A phenylalanine flanked on both sides by acidic loop residues is the most distinctive feature of this site on the target, endoribonuclease YbeY from Bacillota. A 69-residue minibinder was varied against it in steps, each made on the running best and compared with it. All structures and effects on binding were computed, not measured, with each verdict resting on how a predictive model rated the interface.

Target sequence: MNDVKIYFENETDTTIDAAILDNMKRVIEKTVAEEYDGRSFEVSVTIVTNDKIRALNAEYRGKDAPTDVLSFPMDEFDDTSHVEPLGDVVISIERAKKQAEEYGHSLMRELCFLTAHSTLHLLGYDHENGDEERLIMEQKQEDILKSLNITRDI

Starting binder: MLVLIHKLLNEFLESEDEKSKFTDEDGLEVYLEKDGDYVILSYRQKDGKERYYRKKIEELKEMLDFVKR

Predicted complex (target, then binder):
Amino acid sequence: MNDVKIYFENETDTTIDAAILDNMKRVIEKTVAEEYDGRSFEVSVTIVTNDKIRALNAEYRGKDAPTDVLSFPMDEFDDTSHVEPLGDVVISIERAKKQAEEYGHSLMRELCFLTAHSTLHLLGYDHENGDEERLIMEQKQEDILKSLNITRDI
Amino acid sequence: MLVLIHKLLNEFLESEDEKSKFTDEDGLEVYLEKDGDYVILSYRQKDGKERYYRKKIEELKEMLDFVKR
Repeated sequence: MNDVKIYFENETDTTIDAAILDNMKRVIEKTVAEEYDGRSFEVSVTIVTNDKIRALNAEYRGKDAPTDVLSFPMDEFDDTSHVEPLGDVVISIERAKKQAEEYGHSLMRELCFLTAHSTLHLLGYDHENGDEERLIMEQKQEDILKSLNITRDI
Repeated sequence: MLVLIHKLLNEFLESEDEKSKFTDEDGLEVYLEKDGDYVILSYRQKDGKERYYRKKIEELKEMLDFVKR
């Protein structure tokens, strides 16, 4: 069993249901457990507005536009602690709500999808280097969500 | 207040400072120090646990370039 410390912050006026938070934590734990064996990690997840994530997107990726999620990897520090920093996840609640509506599934499903996606990025997965890597990452995301019974139908 | 360690690290690496401290209103304390070719990062999380990490500056600059969507 991996010991994952998850630091959750909500910087918006939107209340996020405890059941959604629990499932997002389960997604992170499942994703890490499938990729690493017996290691301890910490992760921060912050929910923000479009204005906030737009500013971050402009600063770090050179794109002055909102986005749904940004992942800030921090792995490979020389470990003098027993807990490794995996990184930071920043999610726009406004984009998540819009995407859930557009795709025809719940906010729960959308937030969990973005969480799986971003956690795989923190673990070193990427989808910008070709179709094969993109398909592998997409399959892992779907497998994780299915294993937790977080499907497109709910 | 969102605190991104990436932002603090970038600002610190661009500065001439040998040490830096950041404290937010929620009690997060982040300390940065240059030690030769290394940056030392230590911070206290909201649960009161103190973390201590060390990374070569060159490798850290490479890590900071990989923000993903």

## Step 1: H6M

H6M, in the binder's first helix, was predicted to be deleterious. It exchanged a polar ring for a flexible, nonpolar chain, but neither the start nor the variant could be placed reliably on the target, so no contact explained the loss.

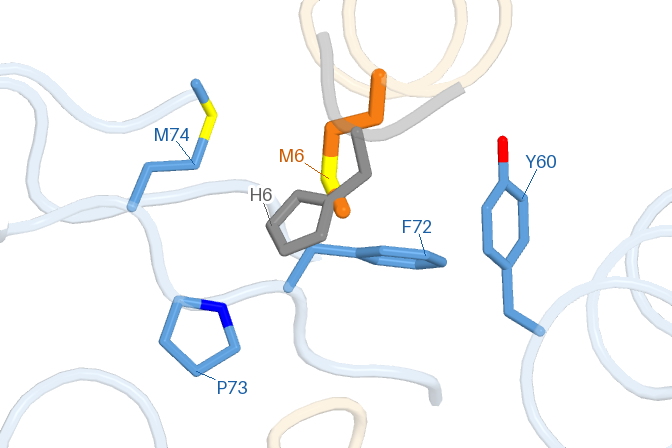
H6M with target Y60, F72, P73 and M74, showing the old side chain in gray, the new in orange and target residues in blue. Dashes in these pictures mark polar contacts in a single prediction; the text follows the consensus of the predictions, so the two can differ.

## Step 2: H6W and D47I

Pairing H6W with the loop mutation D47I also gave a deleterious prediction. Both added hydrophobic bulk, the binding mode remained uncertain, and their effects could not be separated.

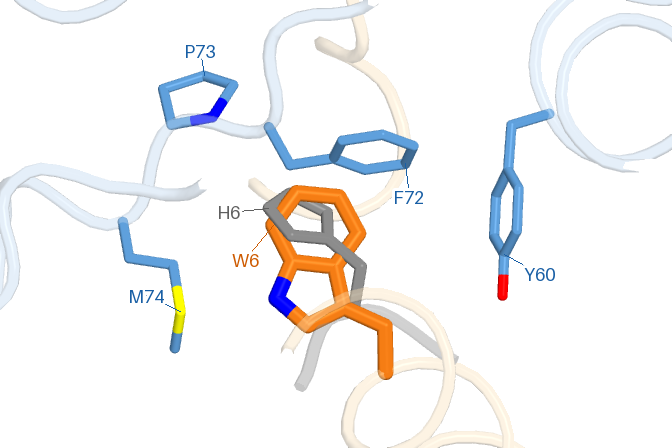
H6W beside target Y60, F72, P73 and M74.

## Step 3: R54K and M63N

R54K in the fourth strand and M63N in the second helix were together predicted to be deleterious. The first kept a positive charge and the second made a nonpolar position polar, with no dependable interface to interpret.

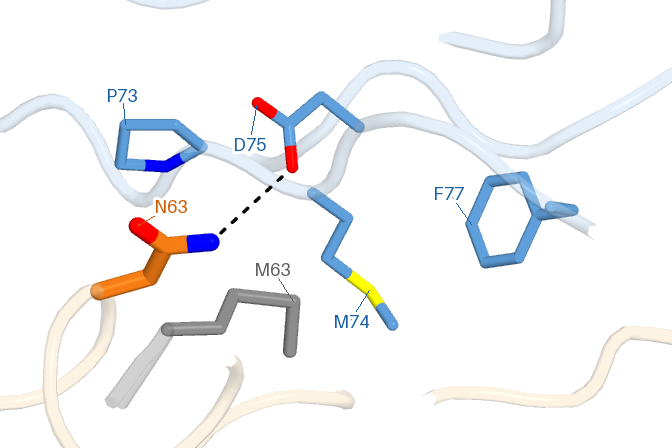
M63N near target P73, M74, D75 and F77.

## Step 4: D47S

For D47S, the expected effect was deleterious. Serine removed a negative charge from a binder loop, but the uncertain complex offered no reason why that mattered.

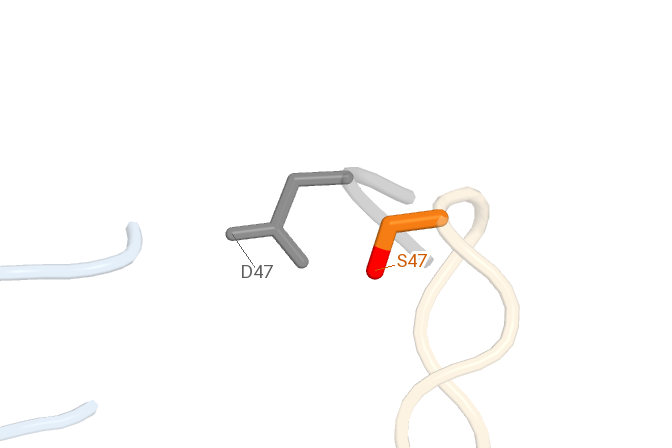
D47S, with the old binder laid onto the new pose and no target residue close enough to draw.

## Step 5: R54K

Alone, R54K was predicted to be neutral. Although the pose stayed unresolved, this suggested that M63N, by itself or in combination, had caused the loss in step 3.

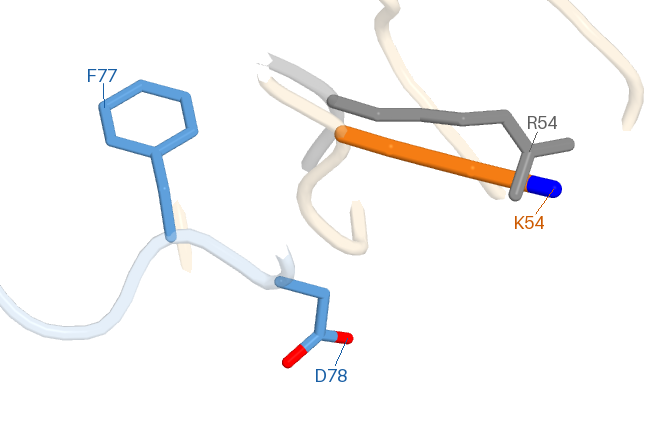
R54K alongside target F77 and D78.

## Step 6: H6R and R69Y

The prediction for H6R with R69Y was neutral. The first helix gained an arginine and the C-terminus lost one, without settling where the binder sat.

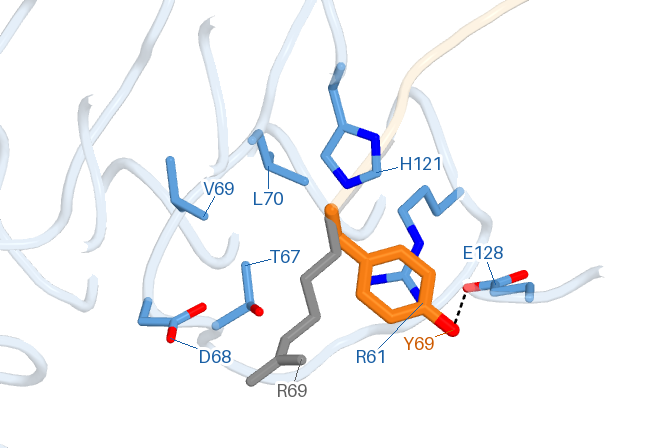
R69Y among target residues including R61, T67, D68 and H121.

## Step 7: K55V

K55V, in the fourth strand, was computed to be neutral as well. Valine generally suits strands, but no trustworthy pose followed.

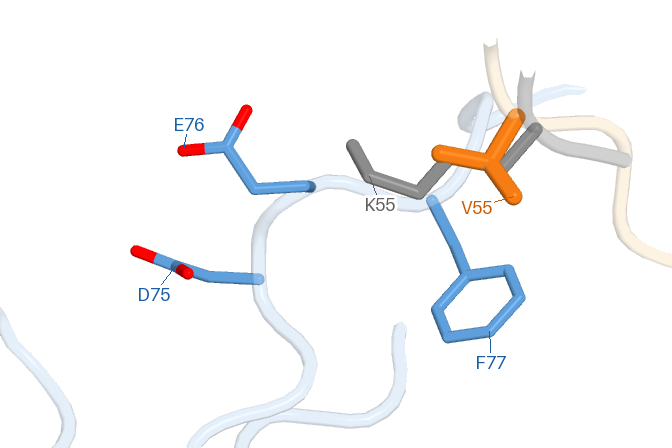
K55V next to target D75, E76 and F77.

## Step 8: V67Y

V67Y was predicted to be deleterious. It put a large aromatic ring in the binder's tail, whose contacts remained uncertain. The start was still the running best.

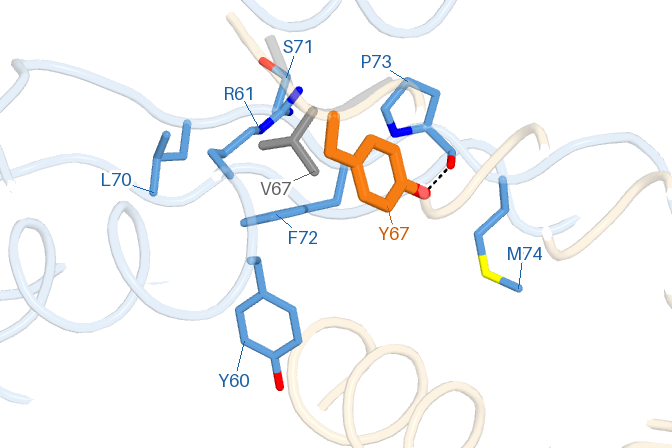
V67Y with target residues including Y60, R61, L70 and F72.

## Step 9: Y52R

Y52R was predicted to be beneficial and was carried forward. The binder now had a credible pose, yet the new arginine on its fourth strand only grazed target T80 and S81, too little to explain the gain.

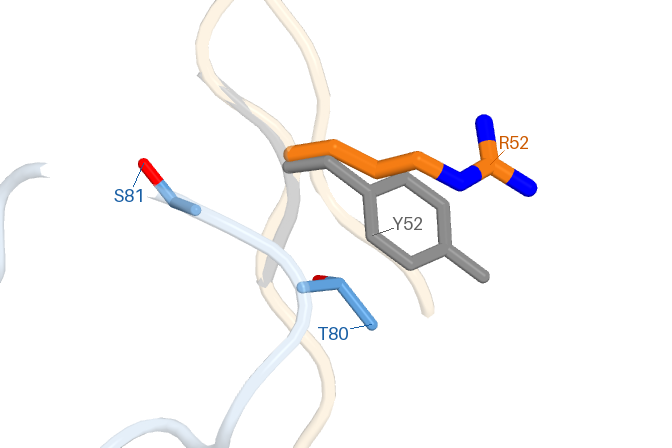
Y52R beside target T80 and S81.

## Step 10: L2F

L2F, at the start of the first helix, brought a beneficial prediction and entered the running best. The leucine had rested against target T46 and K52, with a backbone hydrogen bond to E11. The phenylalanine instead lay among target E42, M74, P85, G87 and D88, its backbone bonding to D88.

Binder M1 and V3 also gained backbone hydrogen bonds to target D88, and V3 met target F72. Binder L4 left target L56 and F72, and binder R51 left target E42. The broad ring probably fitted this partly nonpolar patch well enough to reseat the end of the helix.

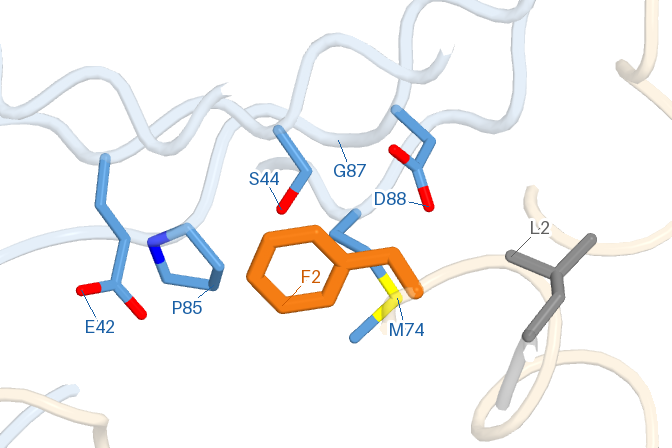
L2F among target E42, S44, M74, P85, G87 and D88, with the old binder laid onto the new pose.

## Step 11: K49E and K68F

Together, K49E and K68F were predicted to be beneficial, and both were kept. Binder position 49, in the fourth strand, made no lasting target contact with either side chain. In the tail, F68 gave up the lysine's salt bridge to target D126 but added packing against P73, while keeping contact with H121 and D126 and a backbone pairing with S71.

Binder V3, R51 and V67 gained contact with target L56, E42 and L70, respectively, while binder F66 lost target P73 and D126. Aromatic rings pack well against proline, making K68F a plausible contributor, but neither mutation was tested alone.

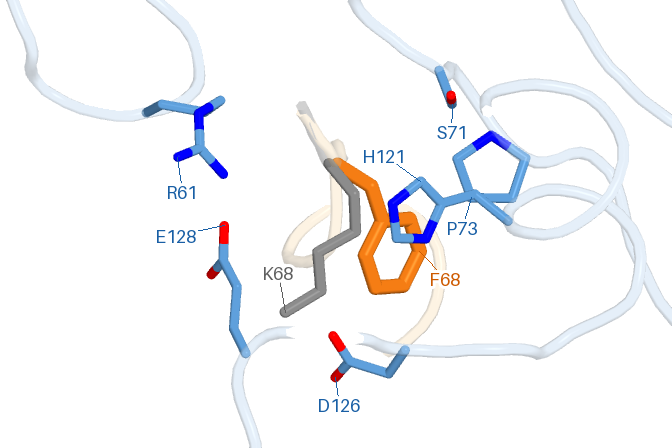
K68F with target residues including S71, P73, H121 and D126.

## Step 12: Y43R

Y43R, in the third strand, was predicted to be strongly deleterious. The tyrosine's hydrogen bond to target E42 became a salt bridge, seemingly a good exchange. However, binder F2 moved from target E42 and S44 to E11 and T46, and binder M1 lost its bond to target D88. The arginine apparently unseated the N-terminus, at a cost the charge pair could not repay.

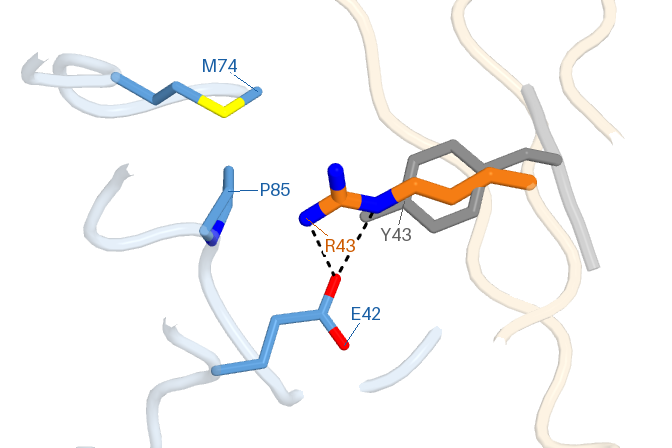
Y43R near target E42, M74 and P85.

## Step 13: R52K and Y53W

A strongly deleterious prediction followed R52K with Y53W, neighbours in the fourth strand. Binder position 52 kept its backbone bond to target S81 and added one to T80. Binder Y53 had lain against target F77, T80 and P85 and hydrogen-bonded to the backbone of V83. Tryptophan spread onto target S81 and E84 but lost that bond, and binder L60 parted from target F77. The missing hydroxyl or extra bulk may have been responsible, although the pair was not separated.

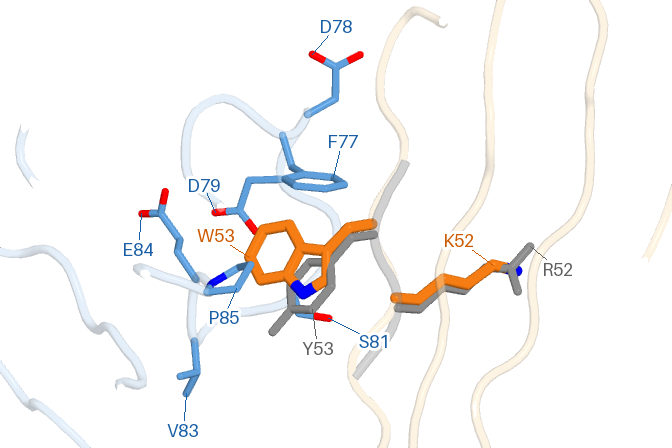
Y53W and R52K with target residues including F77, S81, V83 and P85.

## Step 14: H6W

On its own in this background, H6W was predicted to be neutral and was not retained. Like histidine, tryptophan touched target F72 and P73 and hydrogen-bonded to the P73 backbone. It also reached target Y60 and M74, a gain perhaps offset by binder L60 losing target F77.

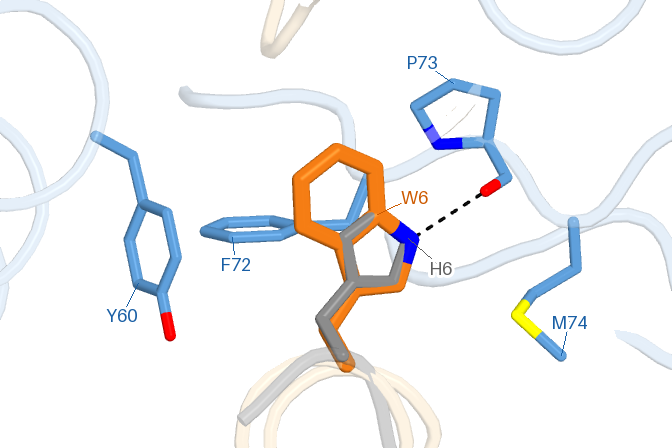
H6W alongside target Y60, F72, P73 and M74.

## Step 15: E50W and R69D

E50W with R69D was expected to be highly deleterious. Binder E50, in the fourth strand, had only brushed target S81, and tryptophan found no stable partner. Binder R69 had formed a salt bridge with target D68, a hydrogen bond to T67 and backbone bonds to H117, H121 and H127.

Aspartate paired with target R61 instead, lost the T67, D68 and H127 interactions, and sat near the like charge of target E128. Binder I5, R51 and L60 also lost packing. Charge reversal seemed the likelier cause, though it was not isolated.

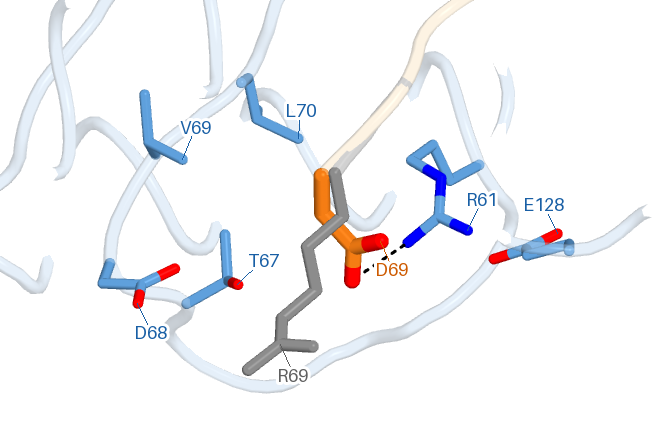
R69D among target residues including R61, T67, D68 and E128.

## Step 16: E49F and Y53E

Combining E49F and Y53E was predicted to be severely deleterious. The binder could no longer be placed with confidence. Since binder E49 had made no persistent contact, the more probable cause was replacing the Y53 ring, seated against target F77 and P85, with a negative charge beside an acidic loop. A role for E49F could not be excluded.

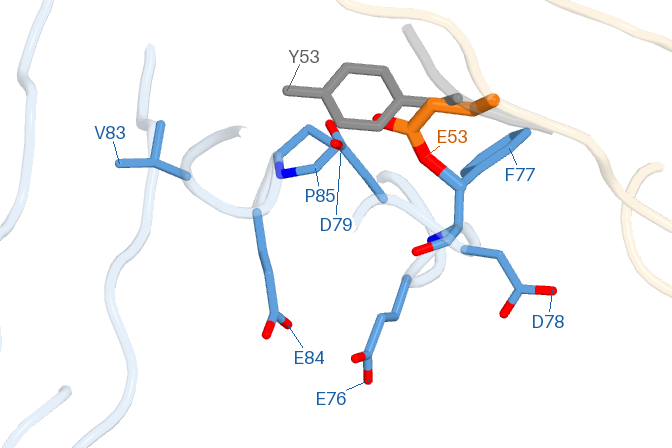
Y53E with target residues including E76, F77, D78, V83 and P85.

## Step 17: R52Y

The reversion R52Y was computed to be neutral, so arginine stayed. Both residues bonded to target S81 through their backbone, which may explain the tolerance. The predicted advantage of arginine in step 9 apparently depended on the surrounding sequence.

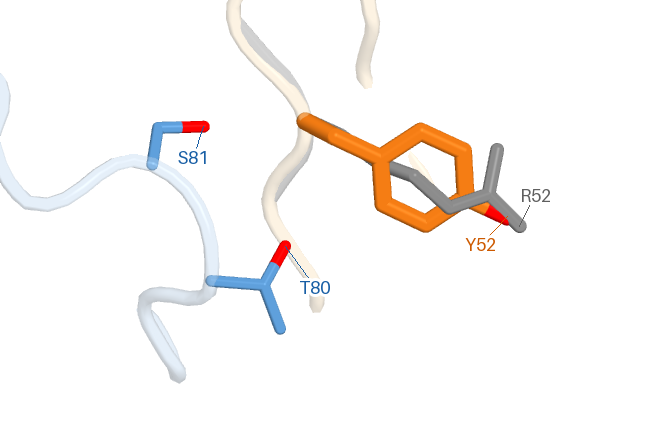
R52Y next to target T80 and S81.

## Step 18: R51L

In the fourth strand, R51L was predicted to be deleterious. Arginine had touched target V83 and formed a salt bridge with E42, whereas leucine contacted only S81. Binder Q45 lost its hydrogen bond to target E42, and binder M1 replaced K46 against target Y7. The polar network around target E42 probably relied on the arginine.

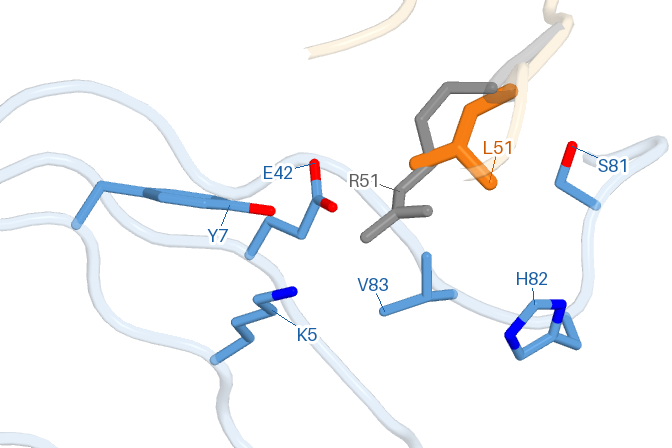
R51L with target residues including Y7, E42, S81 and V83.

## Step 19: V3I

V3I, in the first helix, had a deleterious predicted effect. Isoleucine kept valine's contacts with target L56, F72 and D88 and added V90, but binder F2 lost target S44. Despite further contacts by binder Q45 and R52, the extra methyl group may have nudged a closely fitted helix out of place.

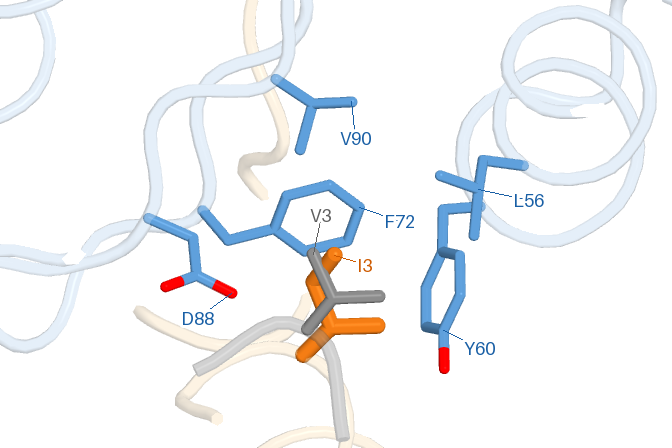
V3I among target L56, Y60, F72, D88 and V90.

## What the predictions favored

The best design overall came from step 11 and carried L2F, K49E, Y52R and K68F. It was predicted to bind far better than the start, with a confidently modelled interface.

Final binder: MFVLIHKLLNEFLESEDEKSKFTDEDGLEVYLEKDGDYVILSYRQKDGEERRYRKKIEELKEMLDFVFR

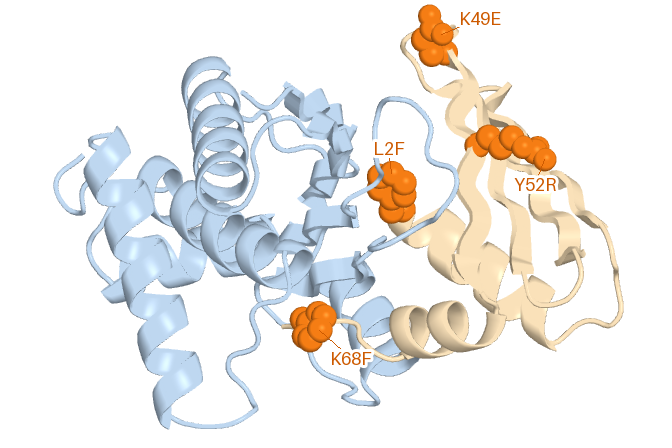
The final complex, with the target pale blue, the binder pale orange and side chains that differ from the start as orange spheres.

In the binder's first helix, the predictions favored phenylalanine at position 2 against target M74 and P85, a compact valine at 3 against target L56 and F72, and backbone bonds to target D88. Binder position 6 accepted histidine or tryptophan, both rings able to donate a hydrogen bond.

On the binder's sheet, they favored Y43 and R51 around target E42, and Y53 with its ring against target F77 and a hydrogen bond to the V83 backbone. Binder L41, K55, L60 and M63 also surrounded target F77. In the tail, the preferred design placed an aromatic F68 against target P73 and H121, and a positive R69 beside target D68.

The changes to avoid were arginine at binder position 43, leucine at 51 and extra bulk at 3, and, on the weaker evidence of paired mutations, acids at 53 or 69 and tryptophan at 53. An added contact or salt bridge was no assurance of better predicted binding when established contacts were lost with it.